The target is a DUF1795 domain-containing protein from Calditrichota bacterium.

Target sequence: MRQILRFALLFTTMGLIPLGAQQAEYEVEVAGQTYSATDNQPFTITSPQGEQFEIVIRRKETVEYNDNGIAFRYYSDMTFSTENDVGVITLTLDASESPLALIQIYSVPTTPDLIRKSLVEAFRNEFKSRQAEFLEESGREKIIQFNGVDCRGTVLEFYLARQRMQTEIYAFAKGASVIAVVLQHDMEDQELAEKYFSEIAATLR

Starting nanobody (VHH) binder, numbered sequentially along the chain: QVQLVESGGGLVQAGGSLRLSCAASGSFGIIFERGWYRQAPGKQRELVAAIDLGLFISYADSVKGRFTLSRDNAKNTVYLQMNSLKPEDTAVYYCNVRQEEDYWGQGTQVTVSS

Here is the predicted structure of the unmutated complex.
């Protein structure tokens, strides 16, 4: 079972790990001819008439998710995945470092407070089962904005394998749905986390 | 309003395997937990394996490494793959969906002979 395995893997990355060239690569087909392209590097194509053109393909810095009654933008270097379960869809956005965002879309009758409290309990129990040591500040309130609207959430702060972690849990109503947002990062990656999470939070509608 | 139908129980020799299935249907509220419990004669019903809020899978200590919970969301079905079965695993196995109240299947008998 690997549903939340990334929580464990994400917190173990600590040293200076050269990421190498993390540029997207493309296979491009033009009039039956195939070309290899690297993001933001020029390559040359040849028309059927023999004319040559220099092409540059660039990956968008951010992309939009727009489905299941919500929309938001996220940085395109995050790994995105979905999992459907009965009455809930889970979206996972995973940076190569520690920052992780989960968005759950509950399509059944419920309330934001019930979902937030249930998620807090579930995450607390999961991290406790992994021998996390919770700080006294765990369970404190925090208010952030989603699309400019205040949302109250719960912050869990803990040590796991000597790494200081923070998990923030929010929920709000959207039409007939409840949207839950879980934002987690290693405190060493706080600046990177703010970059990724602020884009999602500012655009989540 | 939730209906649960279990299948896959039976008689098996120690060391053998069985796969239980639980198909769910009906009108769902919020599902806090979904999985399997078991009840041996003269004992209380106990958790075997469950998925919590679609996120976390937990197992009873006595079955870790031997049992695997999985799901097929297209069929609204959860599975319990039971390997390396022991006589101590003999019980009626119940599918469970927990909302504000618990919903239970009819139960399926698993009998492990020595």
């Amino acid at each position: 079972m690997r549903q939340i395995l990334r929580f464990a893997l994400l917190f173990t990355t600590m040293g200076l790990i050269p990421l190498g060239a993390q540029q997207a690569e493309y296979e491009v087909e033009v009039a039956g001819q195939t070309y290899s392209a690297t993001d933001n590097q020029p390559f040359t194509i040849t028309s059927p008439q023999g004319e040559q053109f220099e092409i540059v393909i660039r990956r968008k810095e951010t992309v939009e998710y727009n489905d299941n009654g919500i929309a938001f933008r996220y940085y395109s270097d995050m790994t995105f995945s979905t999992e459907n379960d009965v009455g809930v869809i889970t979206l996972t956005l995973d940076a190569s470092e520690s920052p992780l965002a989960l968005i759950q879309i509950y399509s059944v009758p419920t309330t934001p407070d019930l979902i937030r409290k249930s998620l807090v309990e579930a995450f607390r129990n999961e991290f406790k089962s992994r021998q996390a040591e919770f700080l006294e500040e765990s369970g404190r309130e925090k208010i952030i904005q989603f699309n400019g609207v205040d949302c109250r959430g719960t912050v869990l702060e803990f040590y796991l394998a000597r790494q200081r972690m923070q998990t923030e849990i929010y929920a709000f109503a959207k039409g007939a749905s409840v949207i839950a947002v879980v934002l987690q990062h290693d405190m060493e990656d706080q600046e990177l986390a703010e970059k990724y999470f602020s884009e999602i939070a500012a655009t989540l509608r | 309003q939730v209906q649960l139908v279990e299948s896959g129980g039976g008689l098996v020799q120690a060391g053998g395997s069985l796969r239980l299935s639980c198909a769910a249907s009906g009108s769902f509220g919020i599902i806090f937990e979904r999985g399997w419990y078991r009840q041996a004669p003269g004992k209380q019903r106990e958790l075997v394996a469950a998925i919590d809020l679609g996120l976390f899978i937990s197992y009873a200590d006595s079955v870790k490494g031997r049992f695997t919970l999985s799901r097929d969301n297209a069929k609204n079905t959860v599975y319990l793959q039971m390997n390396s079965l022991k006589p101590e695993d003999t019980a009626v196995y119940y599918c469970n969906v927990r909302q504000e109240e618990d919903y239970w299947g009819q139960g399926t008998q698993v009998t492990v002979s020595s």

All structures and effects reported here are predictions from a structural model and have not been verified by experiment.

## Variant 1: Ile51Ser

Ile51Ser, in the binder's CDR2, scores below the starting design, which remains the parent sequence. Ile51 only grazes the target's Asp85, and serine makes no lasting target contact. With so little lost at the interface, the cost may come from removing hydrophobic bulk that supports the base of the loop.

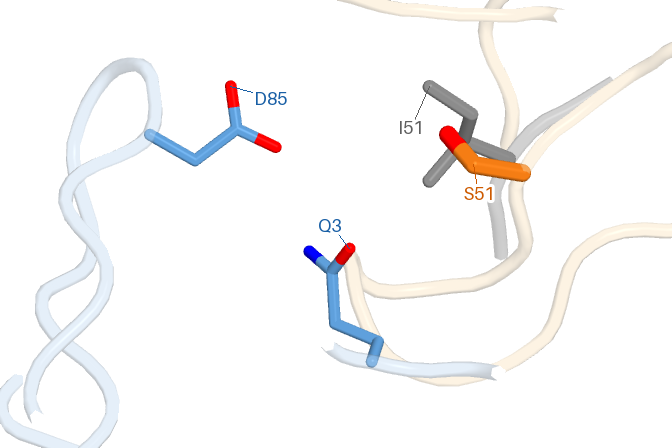
Ile51Ser near Gln3 and Asp85, with the old side chain in gray, the new one in orange and target residues in blue. Throughout, dashed lines are the polar contacts of just the one model drawn; the description keeps to bonds found in a majority of the models.

## Variant 2: Leu53Ile

The CDR2 substitution Leu53Ile is predicted to boost binding and becomes the parent sequence. Both residues lie against the target's helical Ser118 and Leu119 and hydrogen bond to its Gln104 through their backbone. Isoleucine also reaches target Tyr106, a nonpolar contact that may explain the gain. Nearby, binder Leu55 moves from target Gln104 and Phe123 to Thr90.

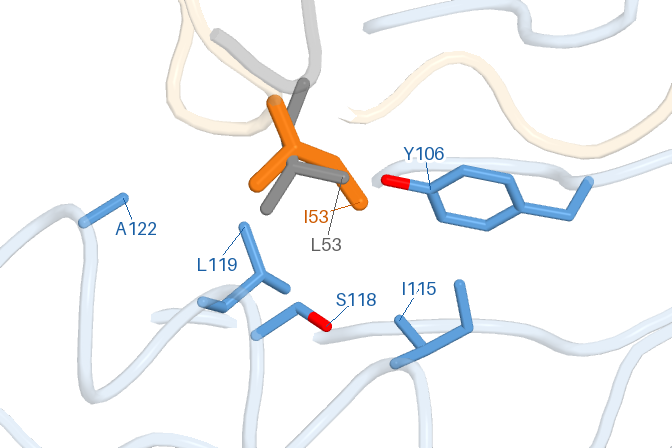
Leu53Ile beside target Tyr106, Ser118 and Leu119.

## Variant 3: Ile31Val/Asp52Leu

Ile31Val/Asp52Leu comes out far behind the parent sequence in the prediction and is discarded. In CDR1, valine keeps the contact that Ile31 makes with target Val86. In CDR2, leucine loses the glancing contact of Asp52 with target Ala122. Binder Leu55 regains target Gln104 and Phe123, and framework Arg71 settles against target Glu83. These modest shifts do not explain so large a drop, nor show which substitution causes it.

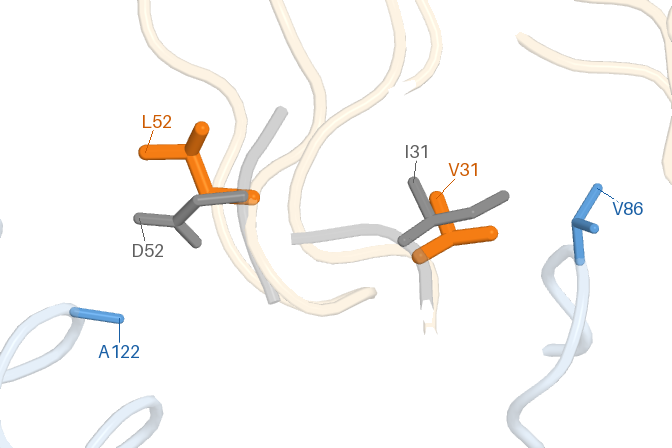
Ile31Val/Asp52Leu with target Val86 and Ala122.

## Variant 4: Gly54Arg

For Gly54Arg in CDR2, the predicted effect is strongly negative, so glycine stays. Gly54 lies just within reach of the target's Phe7, Leu119, Ala122 and Phe123. With arginine, the binder adopts a different pose, in which the new side chain forms a salt bridge with target Asp94, hydrogen bonds to the Ser98 backbone and touches Leu100, but also approaches the like-charged Arg6. The original hydrophobic site probably cannot house a long, charged residue.

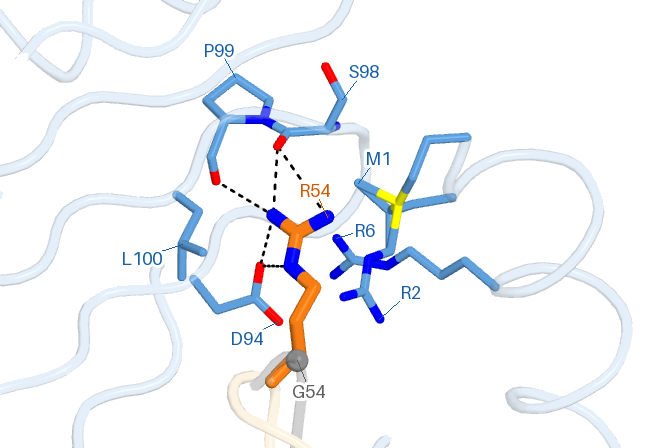
Gly54Arg with target Arg6, Asp94, Ser98 and Leu100, the old binder overlaid on the new pose.

## Variant 5: Gly29Ile/Ile53Tyr

Gly29Ile/Ile53Tyr is a much poorer predicted binder and is not kept. In the parent sequence, Gly29 of CDR1 skims target Val108, while Ile53 fits among target Tyr106, Ser118 and Leu119. The variant cannot be placed reliably on the target, so its contacts are unknown. Tyrosine may crowd the site, or isoleucine may restrict a flexible part of CDR1.

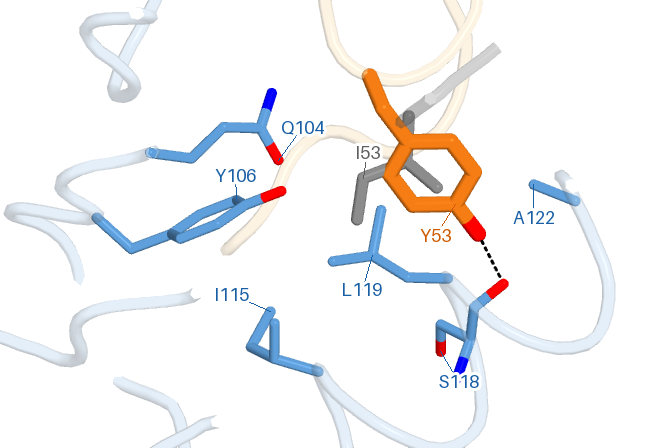
Ile53Tyr with target Gln104, Tyr106, Ser118 and Leu119.

## Variant 6: Phe28Trp/Arg34Leu

The CDR1 pair Phe28Trp/Arg34Leu scores far below the parent sequence and is dropped. Tryptophan rests on target Val86, as phenylalanine does, but binder Ile31 loses its contact with that residue. Leucine cannot replace the salt bridge between Arg34 and target Asp85. Either the lost charge pair or crowding around Val86 could be responsible.

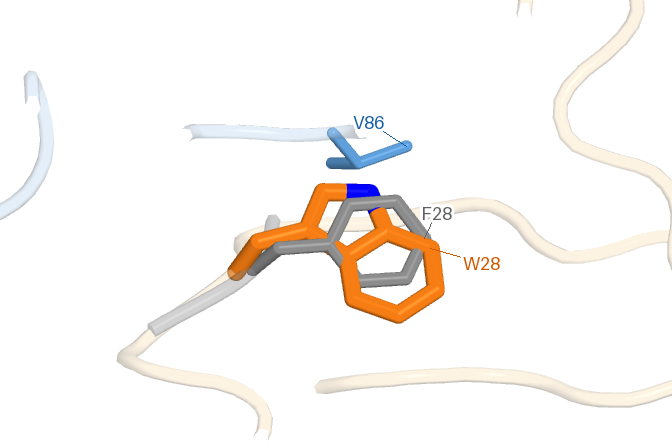
Phe28Trp beside target Val86.

## Variant 7: Leu55Ala

Leu55Ala in CDR2 is predicted to diminish binding, and leucine is retained. Leu55 covers Thr90 on a target strand, whereas alanine has no persistent contact with the target. The position appears to need a side chain long enough to reach this surface.

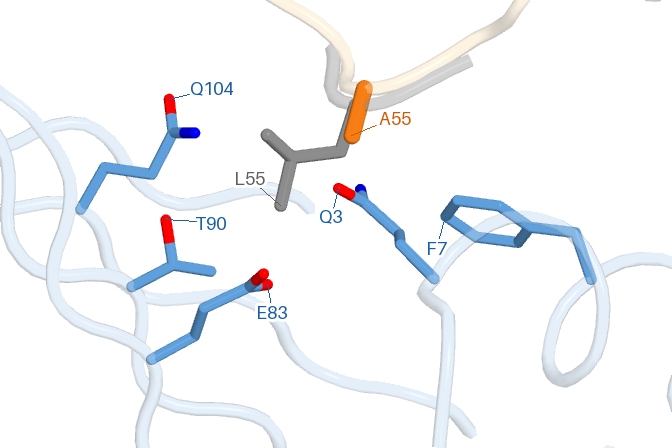
Leu55Ala with target Glu83, Thr90 and Gln104.

## Variant 8: Ile30Leu

Ile30Leu in CDR1 comes out behind in the prediction, leaving the parent sequence unchanged. Ile30 nestles among the target's Tyr106, Val108, Thr110 and Ile115, where a strand, a loop and a helix meet. Leucine keeps most of these partners but exchanges Thr110 for Leu114. Since the two side chains are the same size, the site may favor branching close to the backbone.

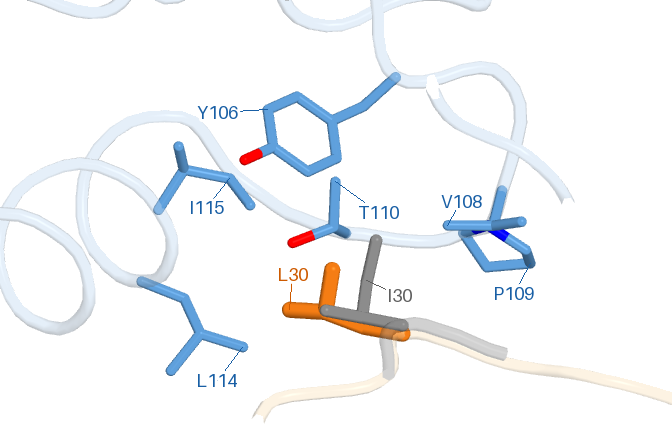
Ile30Leu among target Tyr106, Val108, Thr110, Leu114 and Ile115.

## Variant 9: Ile30Tyr

Ile30Tyr has a strongly negative predicted effect and is set aside. The close fit of isoleucine between target Tyr106, Val108, Thr110 and Ile115 gives way to a complex with no dependable binding geometry. A rigid aromatic ring is probably too large for this pocket.

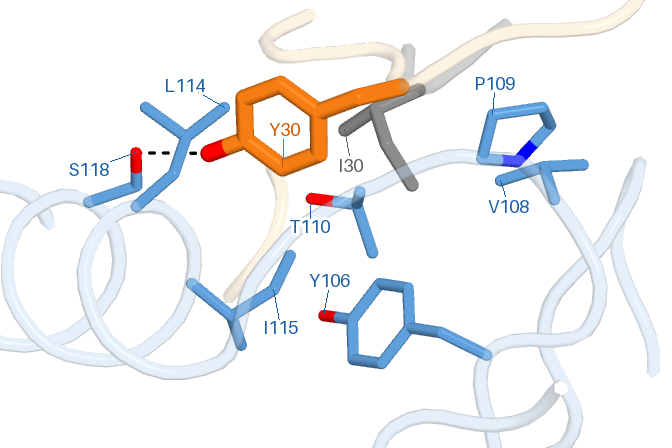
Ile30Tyr with target Tyr106, Val108, Thr110 and Ile115.

## Variant 10: Ile31Pro

With Ile31Pro in CDR1, the design is a poorer predicted binder, so isoleucine stays. Ile31 makes a hydrophobic contact with Val86 in a target loop, which proline only brushes. Proline also constrains the backbone and removes an amide hydrogen, so a change in loop shape may add to the loss.

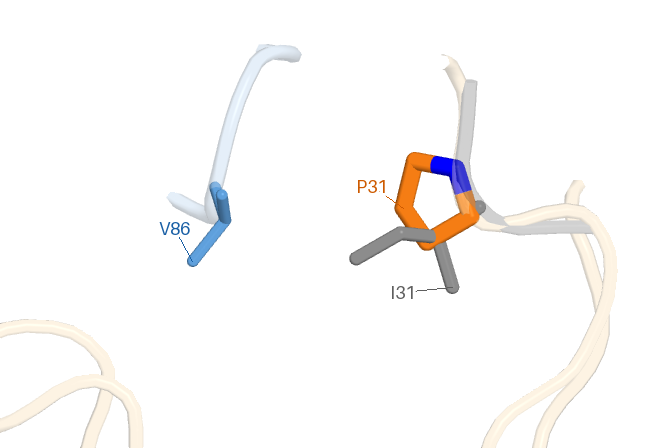
Ile31Pro beside target Val86.

## Variant 11: Ile30Trp

Ile30Trp scores far below the parent sequence and is not carried forward. As with tyrosine, the binder's position becomes uncertain, and the contacts of Ile30 with target Tyr106, Val108, Thr110 and Ile115 have no identifiable replacement. The matching outcomes for both aromatic residues support the idea of a size limit.

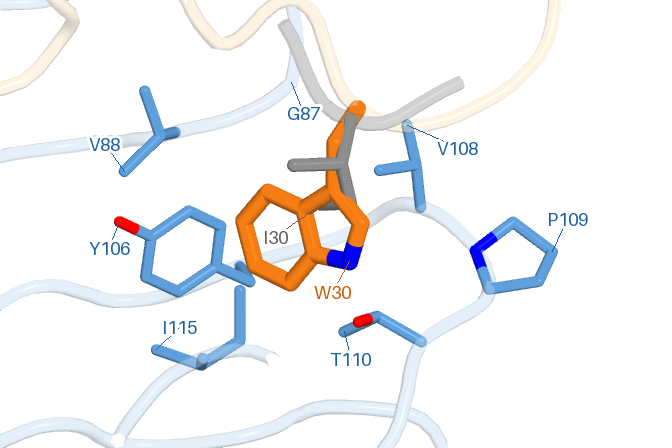
Ile30Trp with target Tyr106, Val108, Thr110 and Ile115, the variant overlaid on the earlier design's pose.

## Variant 12: Asp52Ile

The predicted effect of Asp52Ile is negative, and aspartate is kept. Both residues lie at the margin of target Ala122, so the changes occur elsewhere. Binder Ile53 loses target Tyr106, binder Leu55 leaves target Thr90 for Gln104 and Phe123, and binder Arg71 gains contact with target Glu83. This largely reverses the rearrangement seen in variant 2, suggesting that Asp52 helps set the shape of CDR2.

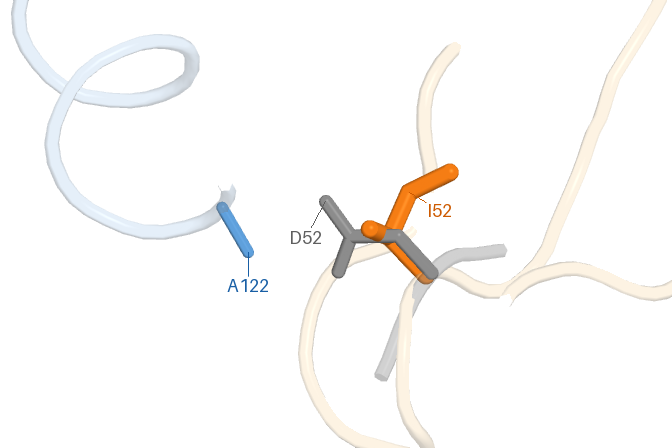
Asp52Ile near target Ala122.

## Variant 13: Gly29His/Asp52Leu

Gly29His/Asp52Leu is predicted to diminish binding sharply and is discarded. Where Gly29 skims target Val108, histidine leans on Pro109, and the adjacent binder Ile30 loses Val108. Leu52 has no stable target contact, binder Ile53 loses target Tyr106, and binder Leu55 again picks up target Gln104 and Phe123. Binder Arg71 also comes to rest on target Asp85. Both loops are disturbed, so the loss cannot be assigned to either substitution.

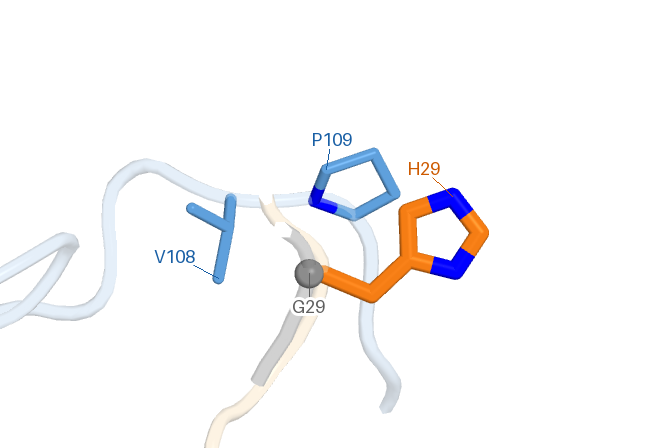
Gly29His beside target Val108 and Pro109.

## Variant 14: Ile30Val

Ile30Val comes out ahead in the prediction and becomes the parent sequence. Valine keeps target Tyr106, Thr110 and Ile115 while giving up Val108. No new contact accounts for the gain, but the series at this position suggests a tight pocket. Valine preserves the beta branch that leucine lacks and, being smaller than isoleucine, may fit with less strain.

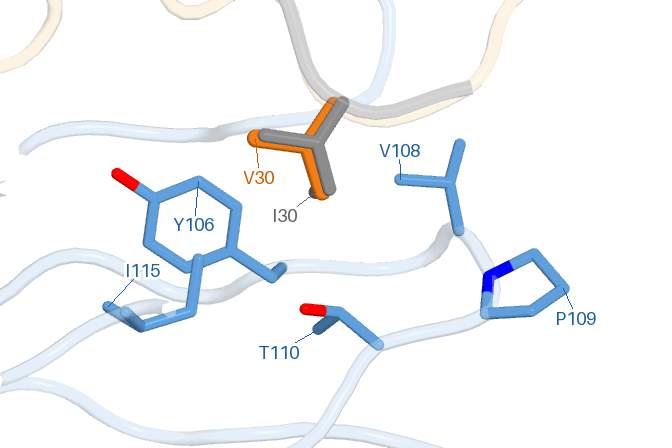
Ile30Val among target Tyr106, Val108, Thr110 and Ile115.

## Variant 15: Ile53Leu/Gly54Ala

Ile53Leu/Gly54Ala is a better predicted binder, and both substitutions enter the parent sequence. Leu53 restores the starting residue, losing target Tyr106 but keeping Ser118, Leu119 and the backbone hydrogen bond to Gln104. Ala54 sets a methyl group against target Phe123, which glycine only grazes. That methyl may fill a small hydrophobic gap too tight for arginine. Alanine is not tested alone, however, so the gain belongs to the pair.

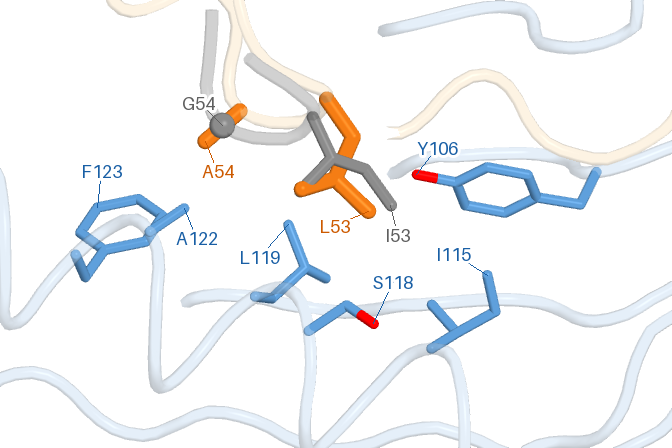
Ile53Leu/Gly54Ala with target Tyr106, Ser118, Leu119 and Phe123.

## Variant 16: Phe32Trp

Phe32Trp in CDR1 scores below the new parent sequence, and phenylalanine remains. Phe32 lies along the target helix at Leu114 and Ser118. Tryptophan keeps these contacts and adds Ile115, so lost contact does not explain the result. The larger ring may fit less comfortably beside the helix.

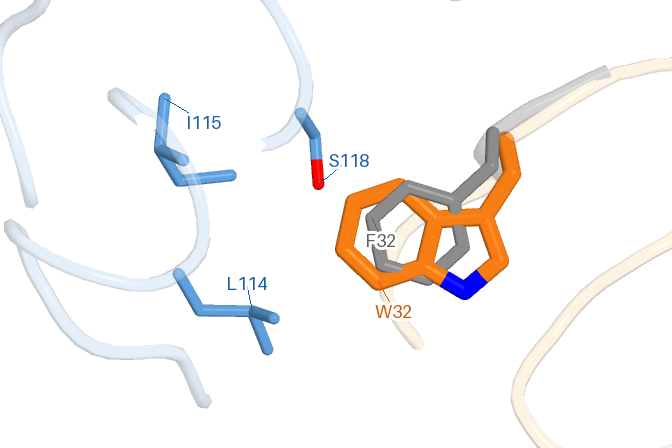
Phe32Trp against target Leu114, Ile115 and Ser118.

## Variant 17: Asp52Leu

On its own, Asp52Leu is predicted to diminish binding and is not adopted. Leucine loses the marginal contact with target Ala122. Binder Ala54 moves from target Phe123 to Asp85, binder Leu55 trades target Thr90 for Gln104 and Phe123, and framework Asn76 loses target Val86. The recurring shift of Leu55 again suggests that Asp52 organizes CDR2. This substitution may therefore contribute to the losses in variants 3 and 13, although their parent sequence differs.

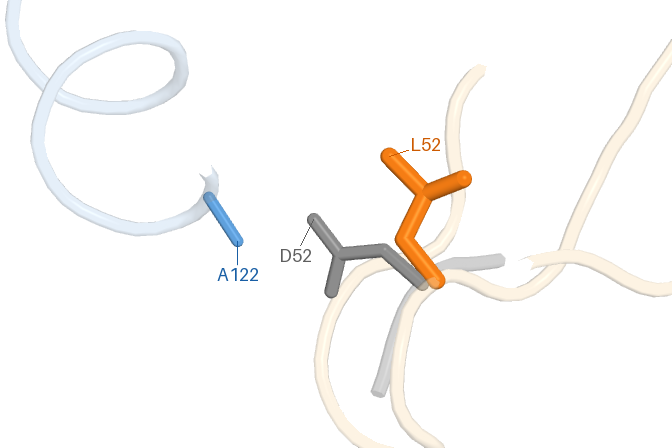
Asp52Leu near target Ala122.

## Final design

The best design is variant 15, which differs from the start by Ile30Val/Gly54Ala, with position 53 back at leucine. It scores far above the starting design, and its interface is predicted with confidence.

Final sequence: QVQLVESGGGLVQAGGSLRLSCAASGSFGVIFERGWYRQAPGKQRELVAAIDLALFISYADSVKGRFTLSRDNAKNTVYLQMNSLKPEDTAVYYCNVRQEEDYWGQGTQVTVSS

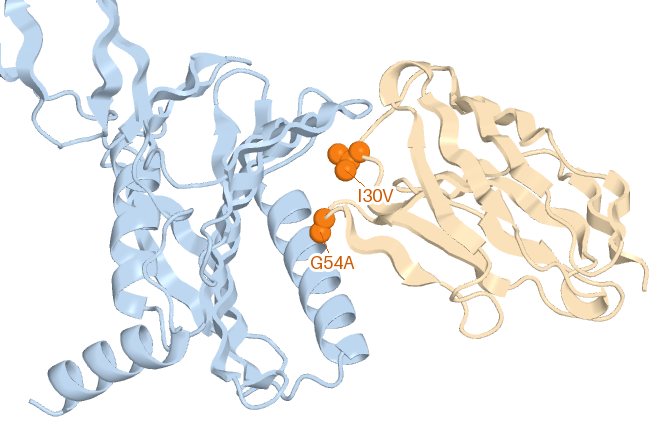
The final complex, with the target in pale blue, the binder in pale orange and the side chains that differ from the start as orange spheres.

## What the target wants from a binder

The predictions favor closely fitted hydrophobic side chains in CDR1 and CDR2. In CDR1, position 30 does best with a small, beta-branched residue, valine, against target Tyr106, Thr110 and Ile115. Binder Phe28 and Ile31 cover target Val86, and Phe32 suits target Leu114 and Ser118 better than tryptophan does.

In CDR2, position 53 takes a branched aliphatic residue against target Ser118 and Leu119, with its backbone bonded to Gln104. Isoleucine is preferred when position 54 is glycine, but the best pair tested is Leu53 with Ala54, whose methyl meets target Phe123. Position 55 benefits from leucine's reach to target Thr90 and, in the final design, Glu83. Binder Ile51 and Asp52 are favored despite little direct contact, probably because they support the loop.

Several other interface residues are never varied, so their roles rest on the modelled contacts alone. Binder Phe56 lies against target Ala122, Phe123 and Glu126. In the framework, Arg71 forms salt bridges with target Glu83 and Asp85, Asn73 hydrogen bonds to Glu83 and the Asn84 backbone, and Asn76 touches Val86.

The predictions disfavor leucine and especially aromatic residues at binder position 30, proline at 31, serine at 51, isoleucine or leucine at 52, arginine at 54 and alanine at 55. Larger residues at 28 and 29, tyrosine at 53, Ile31Val and Arg34Leu appear only in pairs that score far lower, so their individual costs remain uncertain. Overall, the model favors small adjustments in side-chain shape over added bulk.